# Fitting a minibinder to a Sphingomonas head-tail connector protein

The surface we are looking at is a mostly helical face of a head-tail connector protein from Sphingomonas. Leucines and alanines line its middle, aspartates lie along its border, and a tryptophan sits at one edge. An 82-residue minibinder covers it with its third and fourth helices and the loop between them.

Here is the target: MTELVALSDIKNDLGLDPGATDQDARIKRLIKAARRSVEKRIGYSVVGDEPTIPVDDIDVVRQAICLIVATWFALPEGVSVDGRAGSAELPLGVSWLLDPVAKWAED

And here is the starting binder: SYKYLFKFFEKNADKFDSKNLKKLLKEVKDLIDSGLIKQGEEILQTLYIIYQAKENGKGDFNLEKIVKMALILVEAIKKKNQ

Co-folded model of the target and the binder:
């Protein structure tokens, strides 16, 4: 399953050398966690064979995932998003911004 | 709170791509003026967190790209709320 946001694009956003791989595993986990958190927030799937997100909203969600990953990467290293810690919330900066693209917000 | 962040970014605009940052600040002000205050605050807080992380040596965050991402997001949200 291919994520909406590529690892290489995130590394560019974070200013990491493309050849430096020491953060790759962490960033991949952040991308997955951000995508899953966004899907839960908006009520649509964005990856897989038949994503349910409206086509016009894909770019907005892509940018939101990028910002979430950047924000989590910027936070103190004690914040865990690997699912085992269980309490990684959407960062302040994007949680309210997703409401206009959320399925339930129209109700 | 968001007034402090506006002052902060206006004062420190030269540490960013000042053209896109000025545009972003205008778009965020429009969001807030239209009643989407929390959304505007979240954008400014996100930028502040990332800027502080860059200043503290956590990474060489590409602030120009991050401002452009935020701008795309804000413009899309404004379009859906017209």
């Amino acid at each position: 399953m291919t994520e909406l946001v590529a690892l290489s694009d995130i590394k560019n956003d974070l200013g990491l050398d493309p050849g430096a791989t020491d953060q790759d595993a962490r960033i991949k986990r952040l991308i997955k966690a951000a995508r899953r958190s966004v899907e839960k927030r908006i009520g649509y799937s964005v990856v897989g064979d038949e994503p349910t997100i409206p086509v016009d909203d894909i770019d907005v969600v892509r940018q939101a995932i990028c910002l979430i990953v950047a924000t989590w990467f910027a936070l103190p290293e004690g914040v865990s998003v690997d699912g085992r810690a269980g309490s990684a919330e959407l960062p302040l900066g994007v949680s309210w911004l997703l409401d206009p693209v959320a399925k339930w917000a129209e109700d | 709170s968001y007034k402090y962040l506006f002052k902060f970014f206006e004062k420190n605009a030269d540490k960013f791509d000042s053209k896109n940052l000025k545009k972003l600040l205008k778009e965020v002000k429009d969001l807030i003026d239209s009643g989407l205050i929390k959304q505007g605050e979240e954008i400014l807080q996100t930028l502040y967190i990332i800027y502080q992380a860059k200043e503290n040596g956590k990474g060489d965050f590409n602030l120009e790209k991050i401002v452009k991402m935020a701008l795309i997001l804000v413009e899309a949200i404004k379009k859906k709320n017209q």

All structures and outcomes here are computed, not measured, so real binding may differ. Each trial mutates the current lead, the best binder so far.

## Helix 1 and the face around target A70

We begin with K11→E, which leaves predicted affinity about the same. This position in binder helix 1 has no steady target contact with either side chain, which probably explains why reversing its charge matters so little. We keep the lysine.

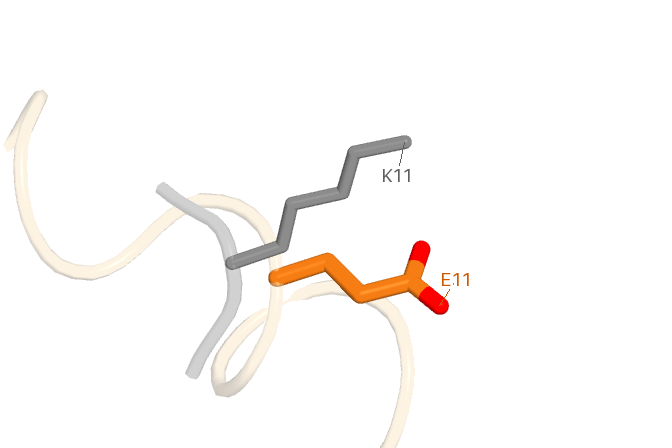
K11→E has no target residue near enough to draw; close-ups show the old side chain in gray, the new in orange and target residues in blue. Dashes in these pictures mark polar contacts in a single prediction; the text goes by what most predictions agree on, which may be fewer bonds.

Next, A53→L in helix 3 is expected to reduce affinity sharply. The alanine rests against target A74, and with leucine the binder can no longer be placed reliably. Two facing methyl groups allow a close approach, so there may be no room for more. Alanine stays.

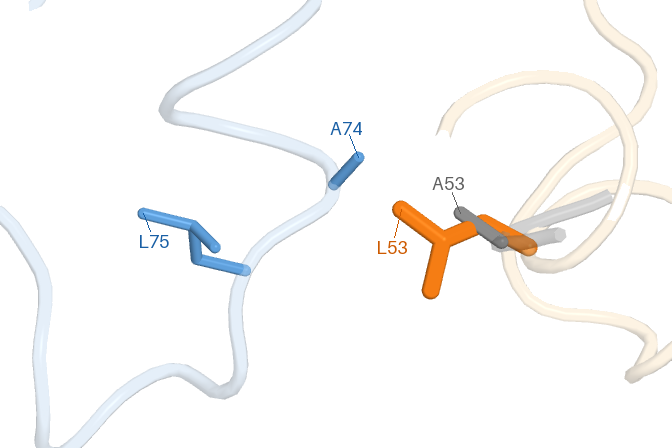
A53→L beside target A74 and L75.

One turn back, I50→W brings a large predicted loss of affinity. The isoleucine packs against target A70, whereas the tryptophan variant has no dependable binding arrangement. An indole ring is plausibly too bulky here, and we set it aside.

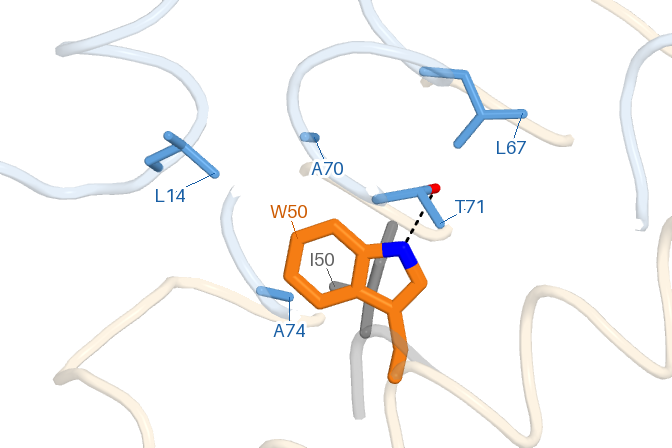
I50→W with target L67, A70, T71 and A74.

Now take E42→Q + I49→V + K65→P, which together are expected to reduce affinity greatly. In the current lead, E42 hydrogen bonds to the backbone of target S95, W96 and L97, binder I49 touches target T71, and binder K65 forms a salt bridge with target D13. The variant's placement is uncertain. Proline removes a charge and could distort helix 4, but we cannot single it out.

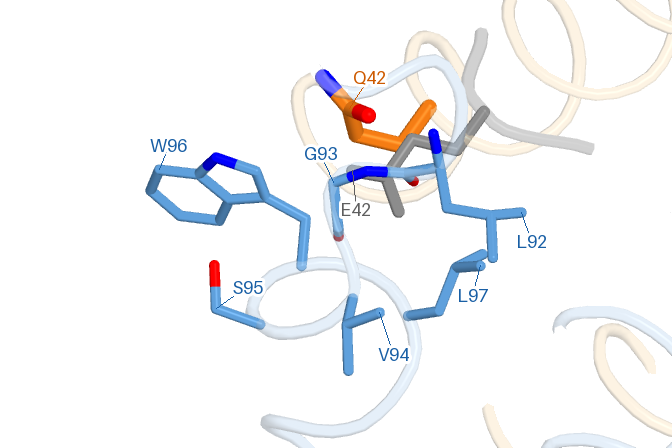
E42→Q beside the target stretch from L92 to L97.

With I49→G + I50→V + F61→N, predicted affinity falls steeply. The binder shifts: G49 only grazes target L75, and V50 meets target A74 in place of A70. In the binder loop, N61 loses the phenylalanine's packing against target L14, F73 and A74. All three mutations remove nonpolar surface, a likely shared cause. The starting design remains the current lead.

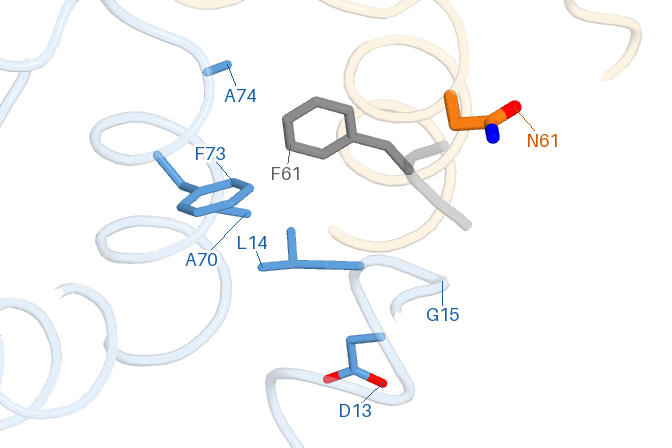
F61→N with target L14, F73 and A74.

## Helix 3 across target L67 and A70

T46→I is expected to enhance affinity, and it gives us a new current lead. Both side chains sit against target L67, so the contacts alone don't explain the gain. My inference is that replacing a hydroxyl with hydrocarbon makes a better partner for that leucine.

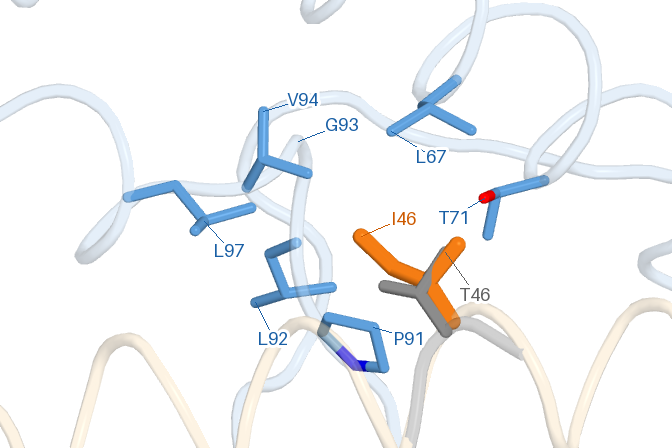
T46→I among target L67, T71, V94 and L97.

On that background we try I50→L, and predicted affinity drops. Isoleucine packs against target A70, while leucine only brushes target A70, T71 and A74. Binder A53 also loses target A74, and binder F61 loses target F73. These isomers differ only in branching, so shape seems to matter as well as size.

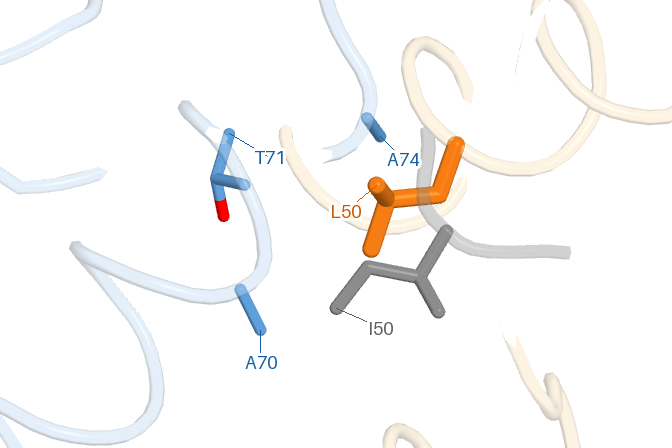
I50→L facing target A70, T71 and A74.

I50→W returns, now alongside binder I46, and is expected to reduce affinity substantially. This time the ring reaches target A70, T71 and A74, and even hydrogen bonds to T71. But binder I49 and A53 lose their packing on target T71 and A74, respectively. The ring appears to gain contacts at its neighbours' expense.

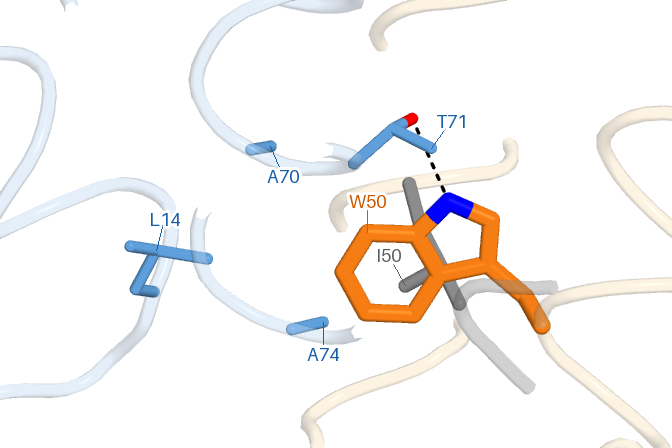
I50→W with target L14, A70, T71 and A74.

For K38→V + I46→Y + F61→L, the prediction is much weaker binding. The original residues touch target W96, L67 and the patch around F73, respectively, and the variant finds no convincing position. Tyrosine may crowd the centre, though the mutations aren't tested separately. We carry forward only T46→I.

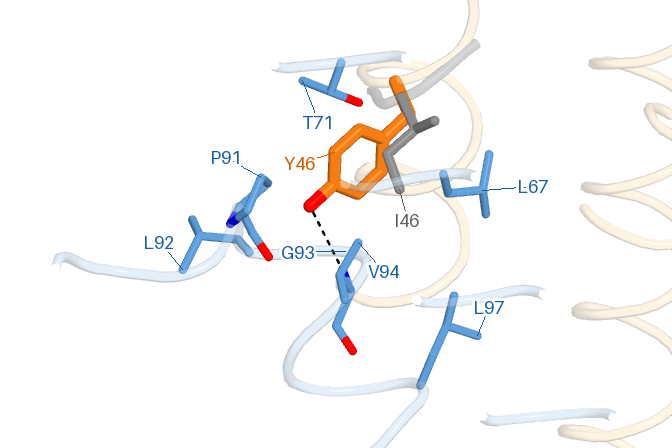
I46→Y among target L67, T71, V94 and L97.

## Helix 4 and the central patch

In helix 4, M69→Q is expected to enhance affinity, so it joins the current lead. Methionine lies against target D13, C66 and L67, and glutamine trades that packing for a hydrogen bond to D13. Elsewhere, binder E42 gains a hydrogen bond to target S95, and binder K65 gains one to the backbone of target D9. The suggestion is that D13's carboxylate prefers a polar partner.

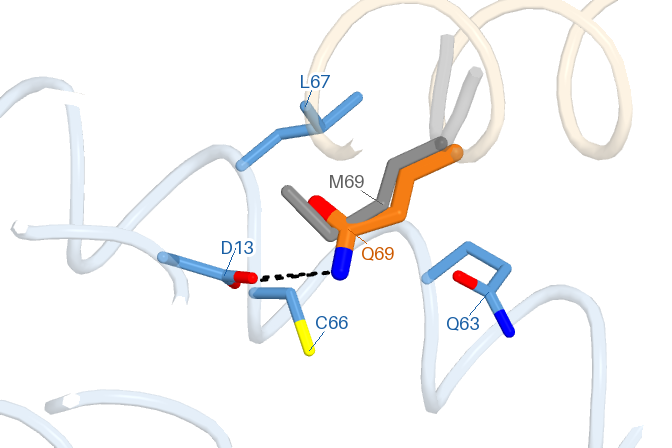
M69→Q with target D13, Q63, C66 and L67.

One turn along, L73→E cuts predicted affinity severely. The leucine nestles among target V60, A64 and L97, and with glutamate no reliable complex emerges. Burying a charge among these nonpolar groups is probably too costly, and we retain leucine.

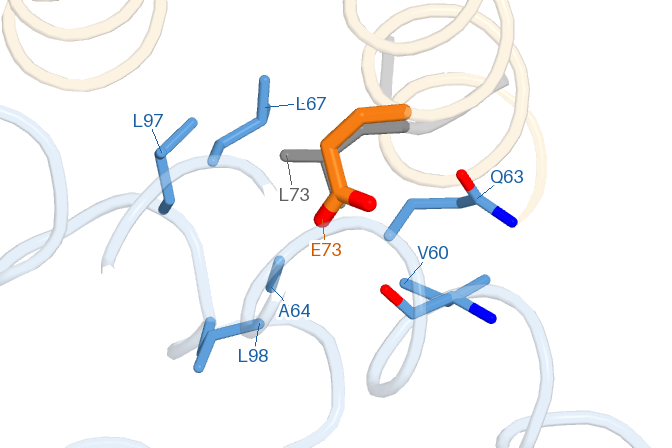
L73→E, laid onto the earlier design's pose, with target V60, A64 and L97.

Back on helix 3, a large reduction in affinity is expected from I50→Y. Where isoleucine fits against target A70, tyrosine leaves the binder's position unresolved. Like tryptophan, it seems poorly shaped for this spot.

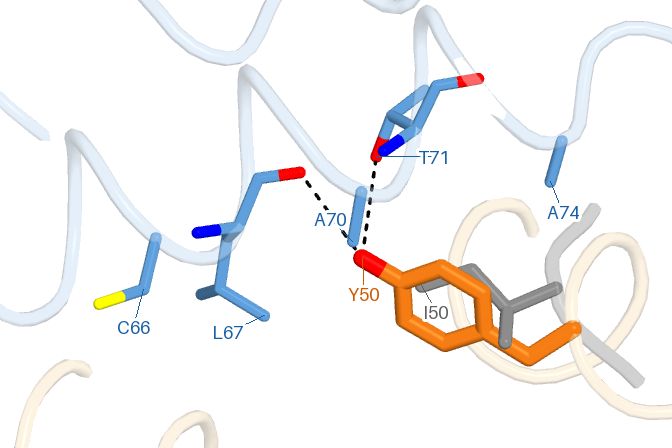
I50→Y beside target L67, A70, T71 and A74.

Then comes Q69→R + A70→L + A76→G, all in binder helix 4. The combination is expected to enhance affinity and becomes the current lead. R69 forms a salt bridge with target D13, hydrogen bonds to target Q63, and restores packing against target C66 and L67. Binder L70 settles against target L67, which alanine hardly reaches, while binder G76 largely gives up contact with target V60. Arginine plausibly combines methionine's reach with a polar tip, but the credit belongs to the whole set.

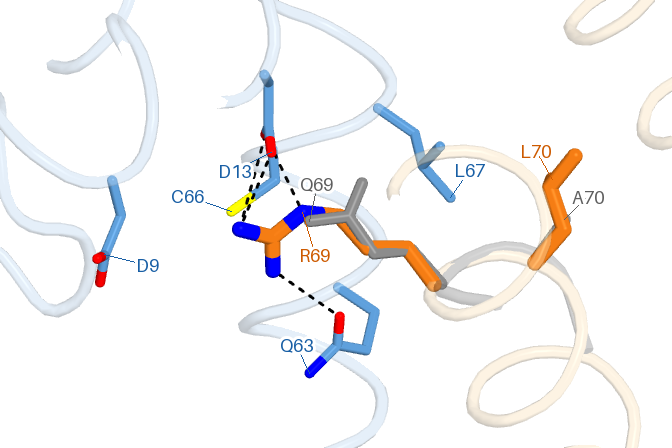
Q69→R + A70→L with target D13, Q63, C66 and L67.

I72→H makes no appreciable difference to predicted affinity. Either side chain leans on target Q63, while binder L73 gains target L67 and binder K80 loses target V101. With a polar neighbour, this position may be fairly permissive. We stay with isoleucine.

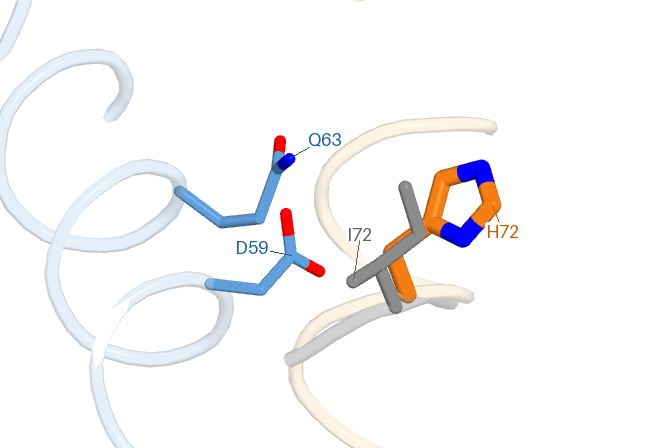
I72→H near target D59 and Q63.

## The binder loop and the edge at target W96

In the loop, F61→W is expected to leave affinity essentially unchanged. Tryptophan preserves the packing on target L14, F73 and A74 and adds a hydrogen bond to the backbone of target A70, but binder K65 loses its bond to target D9. Either aromatic ring appears to serve, and phenylalanine stays.

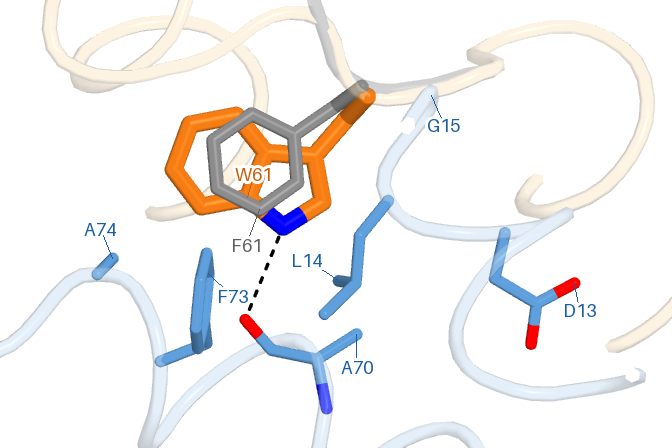
F61→W with target L14, A70, F73 and A74.

Predicted affinity holds about level with E42→R + N62→D + I72→V. R42 hydrogen bonds to the backbone of target G93, replacing glutamate's bonds to target S95 through L97, and binder K38 and Q39 lose contacts with target W96. Binder D62 keeps the backbone-to-backbone bond with target D13, which needs no particular side chain, and V72 still meets target Q63. A new backbone bond from binder D60 to target G15 may help offset the losses. The current lead stands.

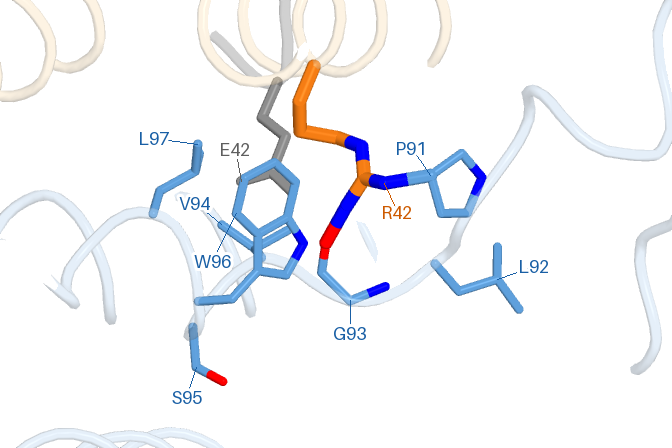
E42→R beside target G93, S95, W96 and L97.

K58→Y has little predicted effect on affinity and is not kept. The loop lysine hydrogen bonds to the backbone of target L75, whereas tyrosine merely skims target P76. That bond apparently contributes little, perhaps because water competes for it.

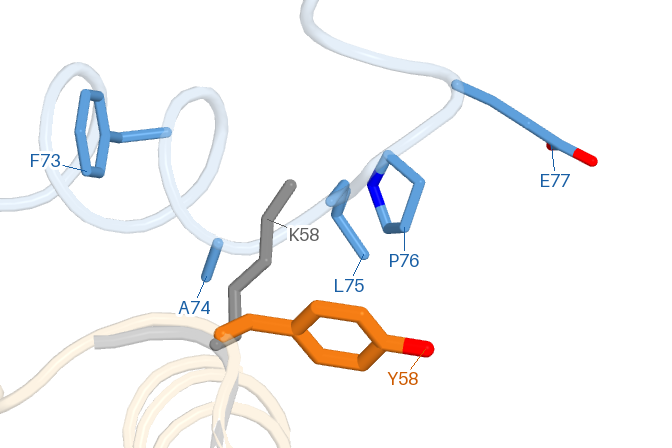
K58→Y near target A74, L75 and P76.

With E42→N + I43→M + L70→I, we again expect similar affinity. The shorter, neutral N42 still bonds to the backbone of target W96 and L97. Binder M43 and I70 maintain their predecessors' packing on target L97 and L67, respectively. Those preserved roles may explain the even result, and the current lead is unchanged.

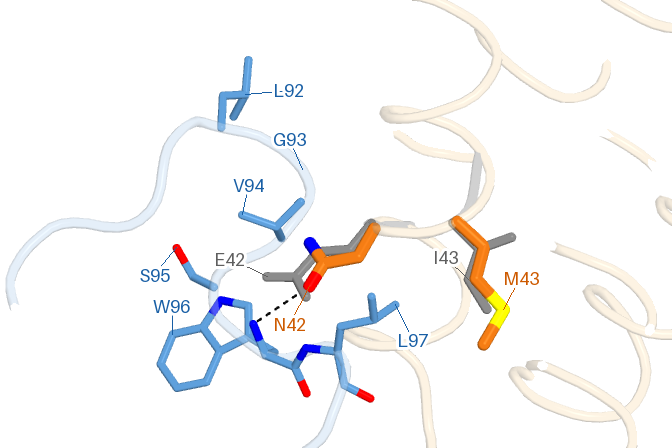
E42→N + I43→M with target G93, V94, W96 and L97.

## The whole interface

The best design overall carries T46→I + M69→R + A70→L + A76→G. Its interface is confidently modelled, and its predicted affinity is far above that of the start.

Its sequence is: SYKYLFKFFEKNADKFDSKNLKKLLKEVKDLIDSGLIKQGEEILQILYIIYQAKENGKGDFNLEKIVKRLLILVEGIKKKNQ

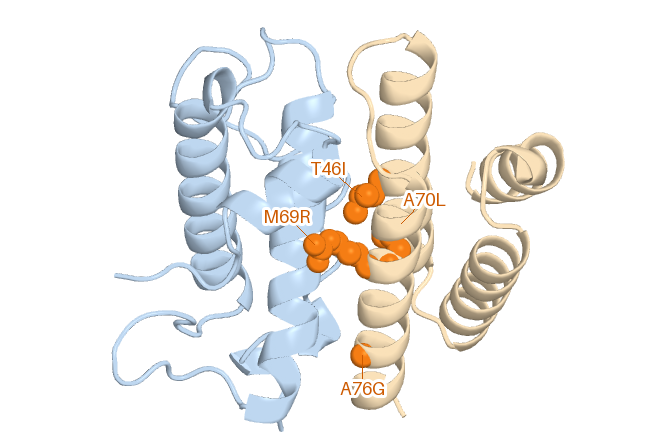
The final complex, with the target in pale blue, the binder in pale orange and side chains that differ from the start as orange spheres.

So what does this target want? The predictions favor a closely fitted nonpolar centre: binder I46 on target L67, I50 on target A70, a small A53 opposite target A74, and L73 against target V60 and L97. Leucine or isoleucine at binder position 70 also reaches target L67, and either aromatic tried at position 61 covers target L14 and F73.

Beside that centre, they favor a hydrogen bond donor at binder position 69 for target D13, with arginine in the best combination and binder K65 adding a salt bridge. Binder positions 58 and 72 look more forgiving, as does 42 in variants that still bond to the target backbone.

They argue against enlarging binder position 53, putting leucine or a ring at 50, or burying an acid at 73. Proline in helix 4, tyrosine at 46 and stripping several nonpolar side chains also look risky, though that evidence comes only from combined mutations.